The target is a calponin-homology (CH) domain from a chordate protein: RKMFTAMDNSSNKSTGGKKVGRSPTFVVPNANNVKQMLLKWCQAKTRGYDHVDINNFSGSWASGMAFCALVHNFFPEAYDYSTLDPKARAKNFTLAFDAAERLGEIPPLLDPEDMIRMAEPDWKCVYTYIMEFYKRI

The starting binder is a nanobody (VHH): DVQLVESGGGVVQPGGSLRLSCVASGYTSDILTIGWYRQAPGKEREKVAHIIFFVLIFYADSAKGRFTISRDESKNTVYLQMNSLRPEDTAAYYCRARDLLTDPDYWGQGTLVTVSS

The two are predicted to dock like this:
């Protein structure tokens, strides 16, 4: 099985083929492609984990289970995923962020108290955290 | 399985330049990130430069302004152009790649860079 995106990147001329200006720097049209690729990566790394249905950087992360699953995929001895309760949001956020910091040196950019204060997390904050997670592991 | 083969290492004097190459083959899904790490004797392996999602380029502070990461248009070769080399750049340089489906990431066997007078 092969997913080749080079032609899609060139057909994504809003971003692809490096046509977003002549410089190699990131430009606005590529922002959606980057978000989509990071999202696909999160989906791939949490495949098979219960209580996880990642399709955005906001509501999909509200229970904390997606963070727990992602961290567990890379650090399976951090905790027993099967014992986690999707309703225990604050505990889930704390567990995942602490394990990521301790085991992966991933900065704790998100505060569990802030995360539970809203029904859905701010997508920009989640995206920023997940991008740091991606870069560091 | 993805295979990464580095080349271009060698011995150079301080202030000199080298261009490292990493050729990727055998991949069956998209390569999401490819880049360079280095490990000096007795030290931990550290990031040098990465291309993320084909467009985002990041450099370690020690590399900024001196090193340039690039890839050819075929997307199977990544280069690290190293200028103004210093003795502290002496290390084994490793190519690392991440694809969509596979854990863990792939590593090359490394290429040695020695900067000495």
């Amino acid at each position: 099985r092969k997913m080749f995106t080079a032609m899609d990147n060139s057909s994504n001329k809003s971003t692809g083929g490096k046509k977003v200006g002549r410089s190699p720097t990131f430009v606005v049209p590529n922002a959606n492609n980057v978000k989509q690729m990071l999202l696909k990566w999160c989906q791939a790394k949490t495949r098979g984990y219960d209580h996880v249905d990642i399709n955005n950087f906001s509501g999909s992360w509200a229970s904390g289970m997606a963070f727990c699953a992602l961290v567990h995929n890379f650090f399976p001895e951090a905790y027993d995923y099967s014992t986690l309760d999707p309703k225990a949001r604050a505990k889930n956020f704390t567990l995942a962020f602490d394990a990521a910091e301790r085991l992966g040196e991933i900065p704790p950019l998100l505060d569990p108290e802030d995360m539970i204060r809203m029904a859905e997390p701010d997508w920009k904050c989640v995206y920023t955290y997940i991008m740091e997670f991606y870069k560091r592991i | 399985d993805v295979q990464l083969v580095e080349s271009g290492g060698g011995v150079v004097q301080p202030g000199g330049s080298l261009r490292l190459s990493c050729v990727a083959s055998g991949y069956t899904s998209d390569i999401l990130t490819i880049g360079w790490y280095r490990q000096a004797p007795g030290k931990e392996r550290e990031k040098v430069a990465h291309i993320i999602f084909f467009v985002l380029i990041f450099y370690a502070d020690s590399a900024k302004g001196r090193f340039t990461i690039s890839r050819d248009e075929s997307k199977n070769t990544v280069y690290l152009q190293m200028n103004s080399l210093r003795p502290e750049d002496t290390a084994a340089y490793y190519c690392r790649a991440r694809d969509l489906l596979t854990d863990p990431d792939y590593w090359g066997q490394g290429t040695l860079v020695t900067v000495s007078s």

The site is a largely helical surface, with a hydrophobic patch formed by target Val34, Met37, Leu38, Trp41, Met131 and Tyr134, and the positive charges of Lys40, Lys45 and Lys135 nearby. All three of the nanobody's CDR loops reach it. Residues are numbered sequentially along each chain, not by an antibody scheme. All structures and outcomes here are computed predictions, not measurements.

The first design combines L56F in CDR2 with L100F in CDR3, and it ranks far worse than the start. Leu56 originally rests against target Val34, and Leu100 against target Lys40, Trp41 and Ala44. With two rigid rings in their place, no reliable complex is predicted. Crowding is plausible, but neither mutation can be singled out.

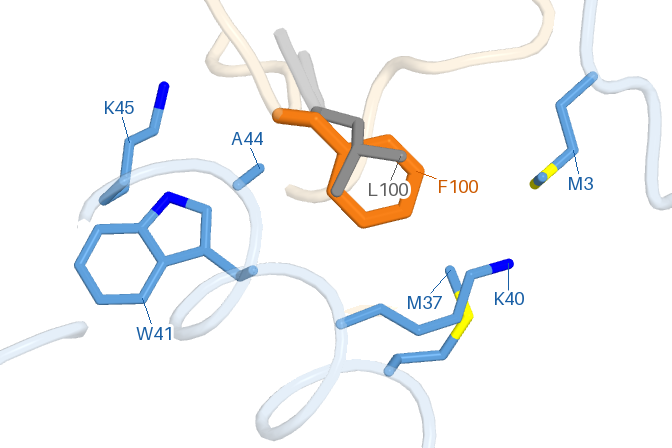
L100F overlaid on the earlier pose near target Met37, Lys40, Trp41 and Ala44, with the old side chain gray, the new one orange and the target blue. The close-ups each come from a single predicted structure, whose polar contacts are dashed; some don't hold up in repeat predictions, and the text doesn't count them.

L32F in CDR1 with V55R in CDR2 gives a much poorer predicted binder. In the start, Leu32 leans on target Trp41 and Val55 only grazes target Val34. Both replacements are larger, and one adds positive charge facing a lysine-rich site. The calculation finds no convincing placement, so the cause stays open.

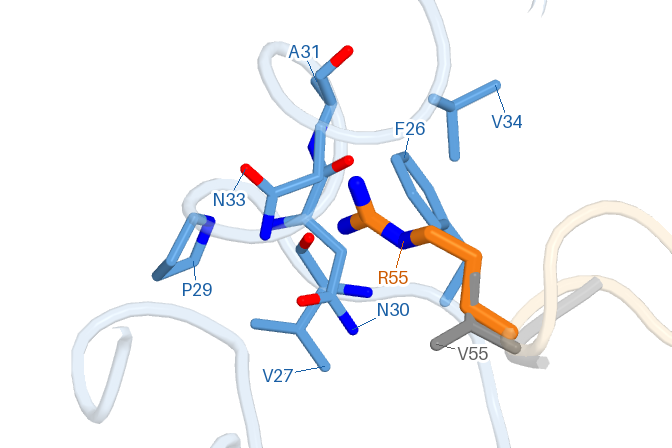
V55R overlaid on the earlier pose near target Pro29, Asn30 and Val34.

F53S in CDR2 with D103E in CDR3 is strongly disfavored by the calculation. Phe53 nestles among target Val34, Met37, Leu38, Met131 and Tyr134, while Asp103 forms a salt bridge with target Lys45. Serine would leave that hydrophobic pocket mostly empty, and glutamate moves the charge outward. Either could explain the lack of a dependable pose.

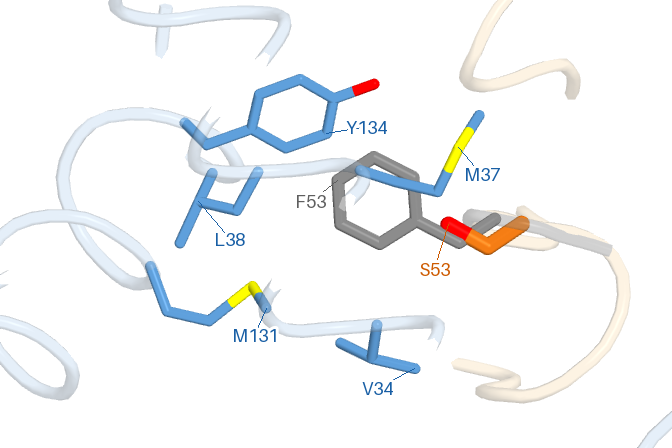
F53S overlaid on the earlier pose among target Val34, Met37, Leu38, Met131 and Tyr134.

For R98D in CDR3, the predicted effect is large and negative. Arg98 lies along target Tyr134 and Ile137 and hydrogen-bonds to their backbone. Aspartate is shorter and cannot donate those bonds, which probably explains why no credible complex emerges.

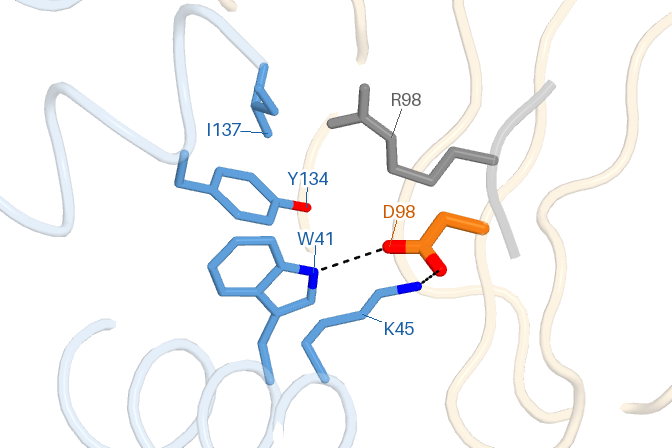
R98D with target Trp41, Lys45, Tyr134 and Ile137.

The CDR2 pair F53Y and F54T ranks far worse. Tyrosine brings a polar hydroxyl to the hydrophobic pocket of Phe53, whereas Phe54 has no lasting target contact to lose. The binder's placement becomes uncertain. Position 53 is the likelier cause, though the pair cannot establish that.

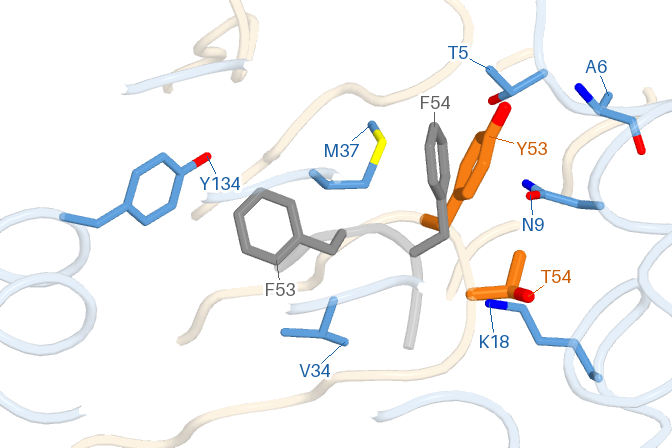
F53Y and F54T overlaid on the earlier pose near target Val34, Met37 and Tyr134.

I52V, also in CDR2, makes a far poorer predicted binder. Ile52 sits against target Tyr134 and Lys135. Valine is just one carbon smaller, yet no trustworthy pose remains, suggesting that a close fit matters here.

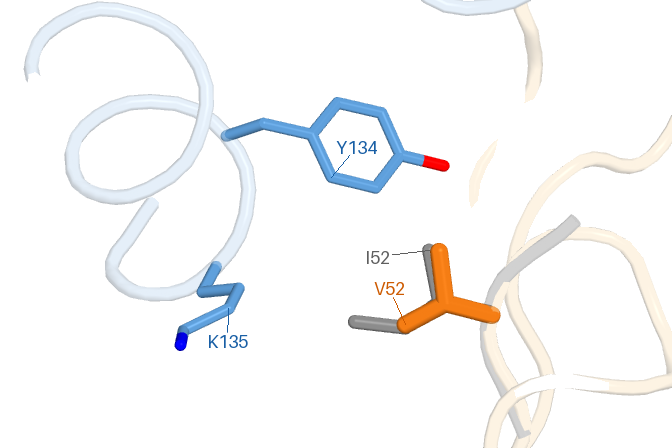
I52V overlaid on the earlier pose beside target Tyr134 and Lys135.

F54Y with F58E, both in CDR2, ranks better and becomes the best design so far. The binder repositions, and Tyr54 meets target Met37, where Phe54 had no regular partner. Glu58 keeps the contact Phe58 made with target Lys135 and adds a salt bridge, as an acid beside a lysine can. Either gain may contribute.

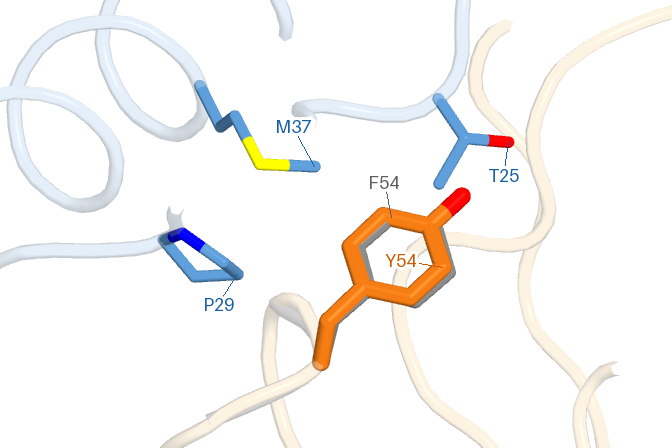
F54Y near target Thr25, Pro29 and Met37, with the old binder overlaid on the new pose.

On this new background, R98I is heavily disfavored. Ile98 merely brushes target Tyr134, and the arginine's hydrogen bonds to the target backbone are gone. As the binder moves, its Leu100 also loses target Ala44 and Lys45. Like aspartate, isoleucine lacks the reach and donor groups that this position appears to need.

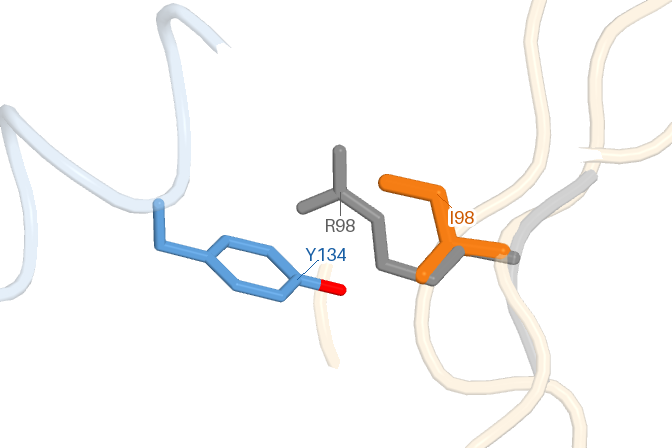
R98I beside target Tyr134, with the old binder overlaid on the new pose.

L32G in CDR1 has a positive predicted effect and is carried forward into the best design so far. The leucine's contact with target Trp41 gives way to a hydrogen bond from the Gly32 backbone to target Tyr134. In the adjusted pose, binder Asp30 and Leu100 reach target Met37, and Leu56 reaches target Met131, although some other contacts lapse. Removing the side chain may let the loops settle more closely.

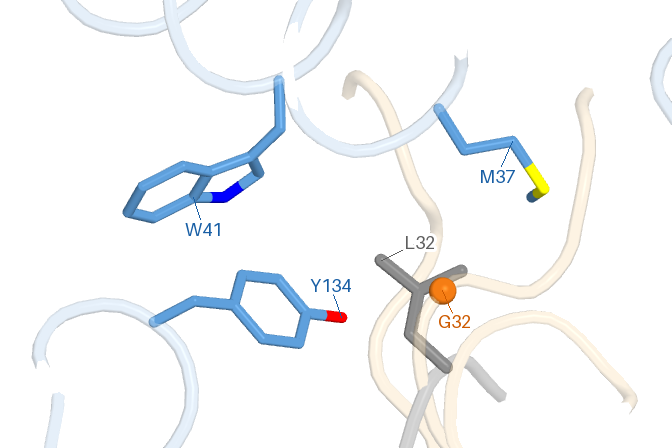
L32G with target Met37, Trp41 and Tyr134.

F53M with R98F ranks far below the best design so far. Methionine is hydrophobic but lacks the flat ring that fills the pocket of Phe53, and phenylalanine cannot make the hydrogen bonds of Arg98. No reliable complex is predicted, and either loss might suffice.

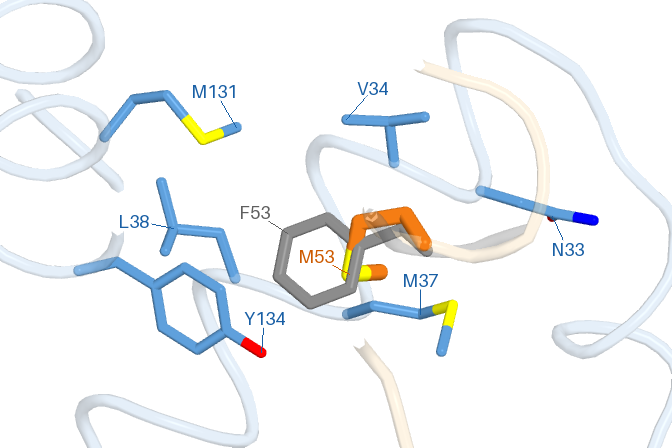
F53M overlaid on the earlier pose among target Val34, Met37, Leu38, Met131 and Tyr134.

L56F and L100F return on the current background, and the predicted effect is strongly negative. Phe56 loses the leucine's contact with target Met131. Phe100 keeps target Met37 and adds Trp41, but the binder moves, and its Asp30 and Tyr54 leave target Met37 while Leu101 leaves target Lys40.

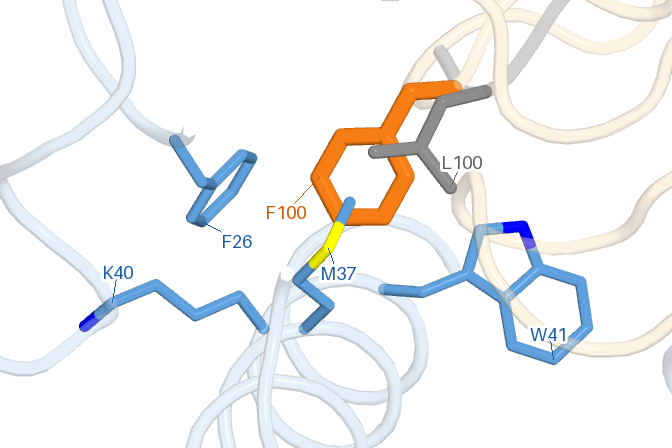
L100F with target Phe26, Met37, Lys40 and Trp41.

L100F alone ranks worse. The ring touches target Lys40 and Trp41 as well as the leucine's partner, Met37. However, binder Asp30 loses target Met37, and Arg98 loses its bond to target Ile137. A larger residue apparently can gain contacts while displacing its neighbors. Since the preceding pair falls further, L56F seems to carry its own cost.

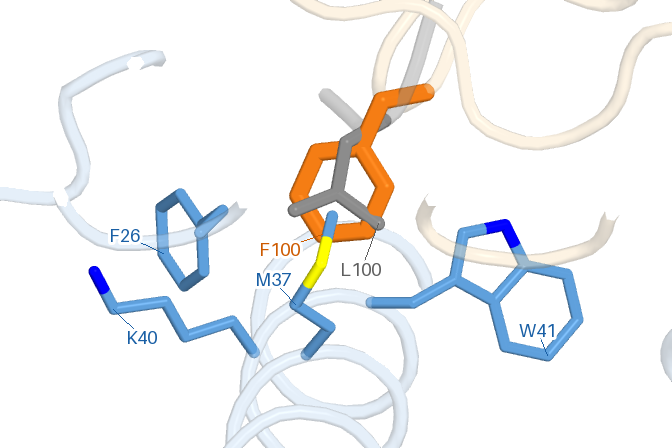
L100F as a single mutation, near target Met37, Lys40 and Trp41.

L100F with P104V, both in CDR3, is a much poorer predicted binder. Phe100 now extends to target Tyr134 too, while binder Gly32 and Arg98 lose their hydrogen bonds to that residue. Neither proline nor valine at 104 makes sustained target contact, so the extra penalty may come through loop shape.

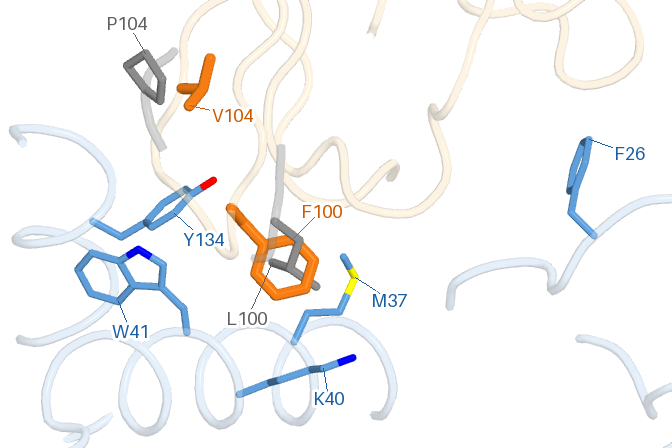
L100F and P104V with target Met37, Lys40, Trp41 and Tyr134.

D30E in CDR1 with Y54L in CDR2 is disfavored by the calculation. Glu30 loses the aspartate's contact with target Met37. Leu54 keeps target Pro29, which Tyr54 also touches by this stage, but it too lets go of Met37. Poorer coverage of that methionine is a possible cause, through either mutation.

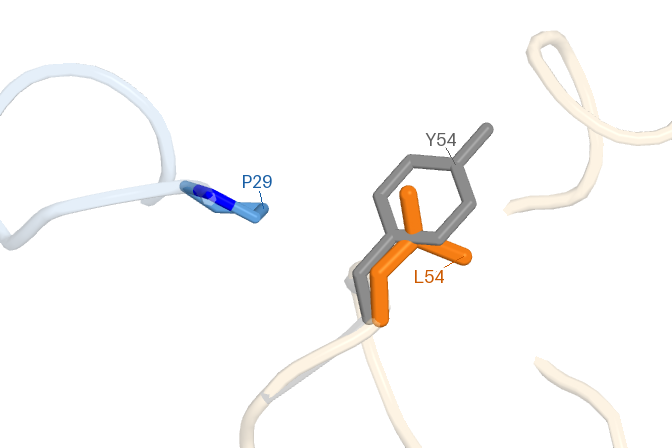
Y54L beside target Pro29, with the old binder overlaid on the new pose.

D30F on its own ranks worse. The ring gives up target Met37 and only skims target Thr25. Binder Thr33 regains its packing against target Tyr134, but Leu101 loses target Lys40. Both replacements tried at 30 are larger than aspartate and lose Met37, suggesting that a short side chain fits best.

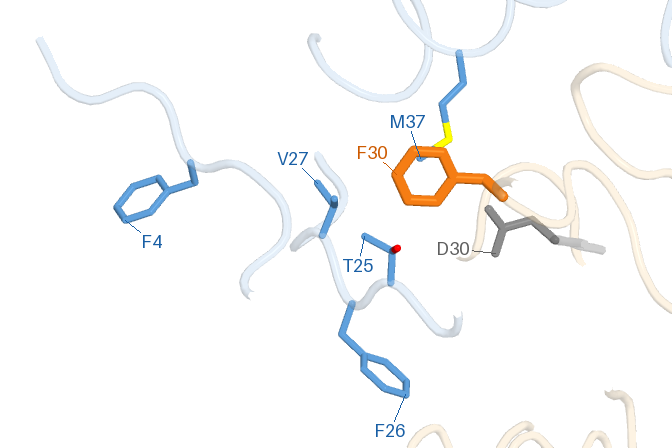
D30F with target Thr25, Phe26 and Met37.

V55E in CDR2 with P104V is favored by the calculation, and both mutations are kept. Val55 was resting on target Pro29, whereas Glu55 lies against target Asn30 and Val34 and hydrogen-bonds to Asn30, whose amide suits a carboxylate. Val104 stays clear of the target, but binder Asp103 now bonds to target Trp41, and the Leu101 backbone to target Lys45. Binder Gly32 loses its bond to target Tyr134, and Arg98 releases target Ile137. The two mutations' contributions cannot be separated.

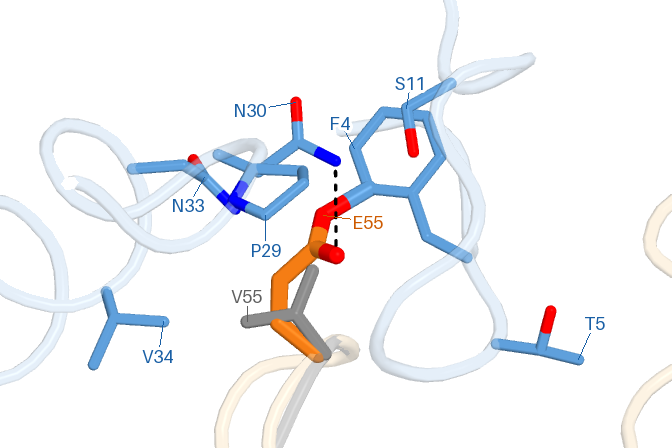
V55E near target Pro29, Asn30 and Val34, with the old binder overlaid on the new pose.

F53Q with R98F ranks far worse than the best design so far. Glutamine puts a polar amide where Phe53 fills a hydrophobic pocket, and Phe98 cannot keep the arginine's bond to the backbone of target Tyr134. The calculation yields no convincing complex.

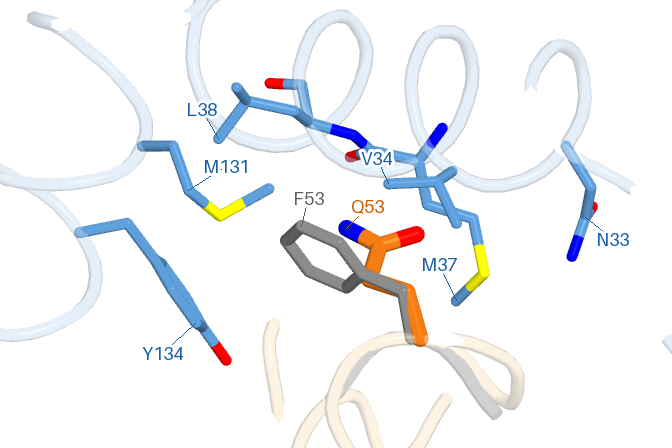
F53Q overlaid on the earlier pose among target Val34, Met37, Leu38, Met131 and Tyr134.

The best design overall carries L32G, F54Y, V55E, F58E and P104V. It is a far better predicted binder than the start, and its interface is modelled with confidence.

Its sequence is: DVQLVESGGGVVQPGGSLRLSCVASGYTSDIGTIGWYRQAPGKEREKVAHIIFYELIEYADSAKGRFTISRDESKNTVYLQMNSLRPEDTAAYYCRARDLLTDVDYWGQGTLVTVSS

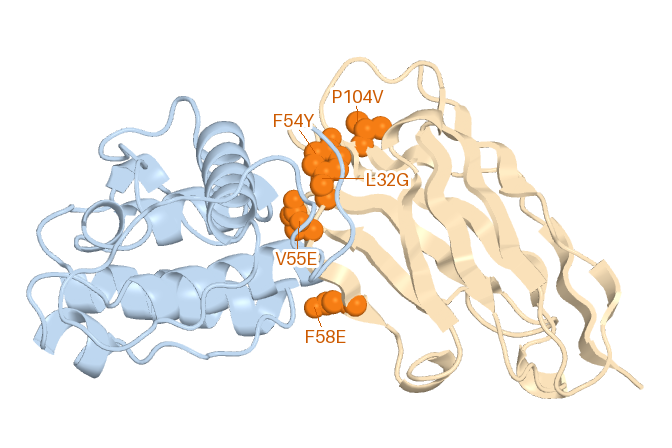
The final complex, with the target pale blue, the binder pale orange and the side chains that differ from the start as orange spheres.

The predictions favor a binder that fills the target's hydrophobic patch closely and grips target Tyr134. Binder Phe53 occupies the pocket, Ile52 fits against target Tyr134 and Lys135, and Arg98 supplies a long hydrogen-bond donor to the Tyr134 backbone. Even modest trimming at 52 is costly, as are acidic or hydrophobic residues at 98. Every design that replaces Phe53 ranks far worse, though each also carries a second mutation.

Around this core, the calculation prefers leucine to phenylalanine at binder positions 56 and 100, glycine to leucine at 32, and the short aspartate at 30. Tyrosine at 54, touching target Met37, belongs to a favored pair. Acids line the rim of the final model, where binder Asp30, Glu58 and Asp103 pair with target Lys40, Lys135 and Lys45, respectively, and Glu55 bonds to target Asn30. The predictions thus favor keeping the core intact, matching the polar rim, and avoiding added bulk that pushes neighboring residues off the target.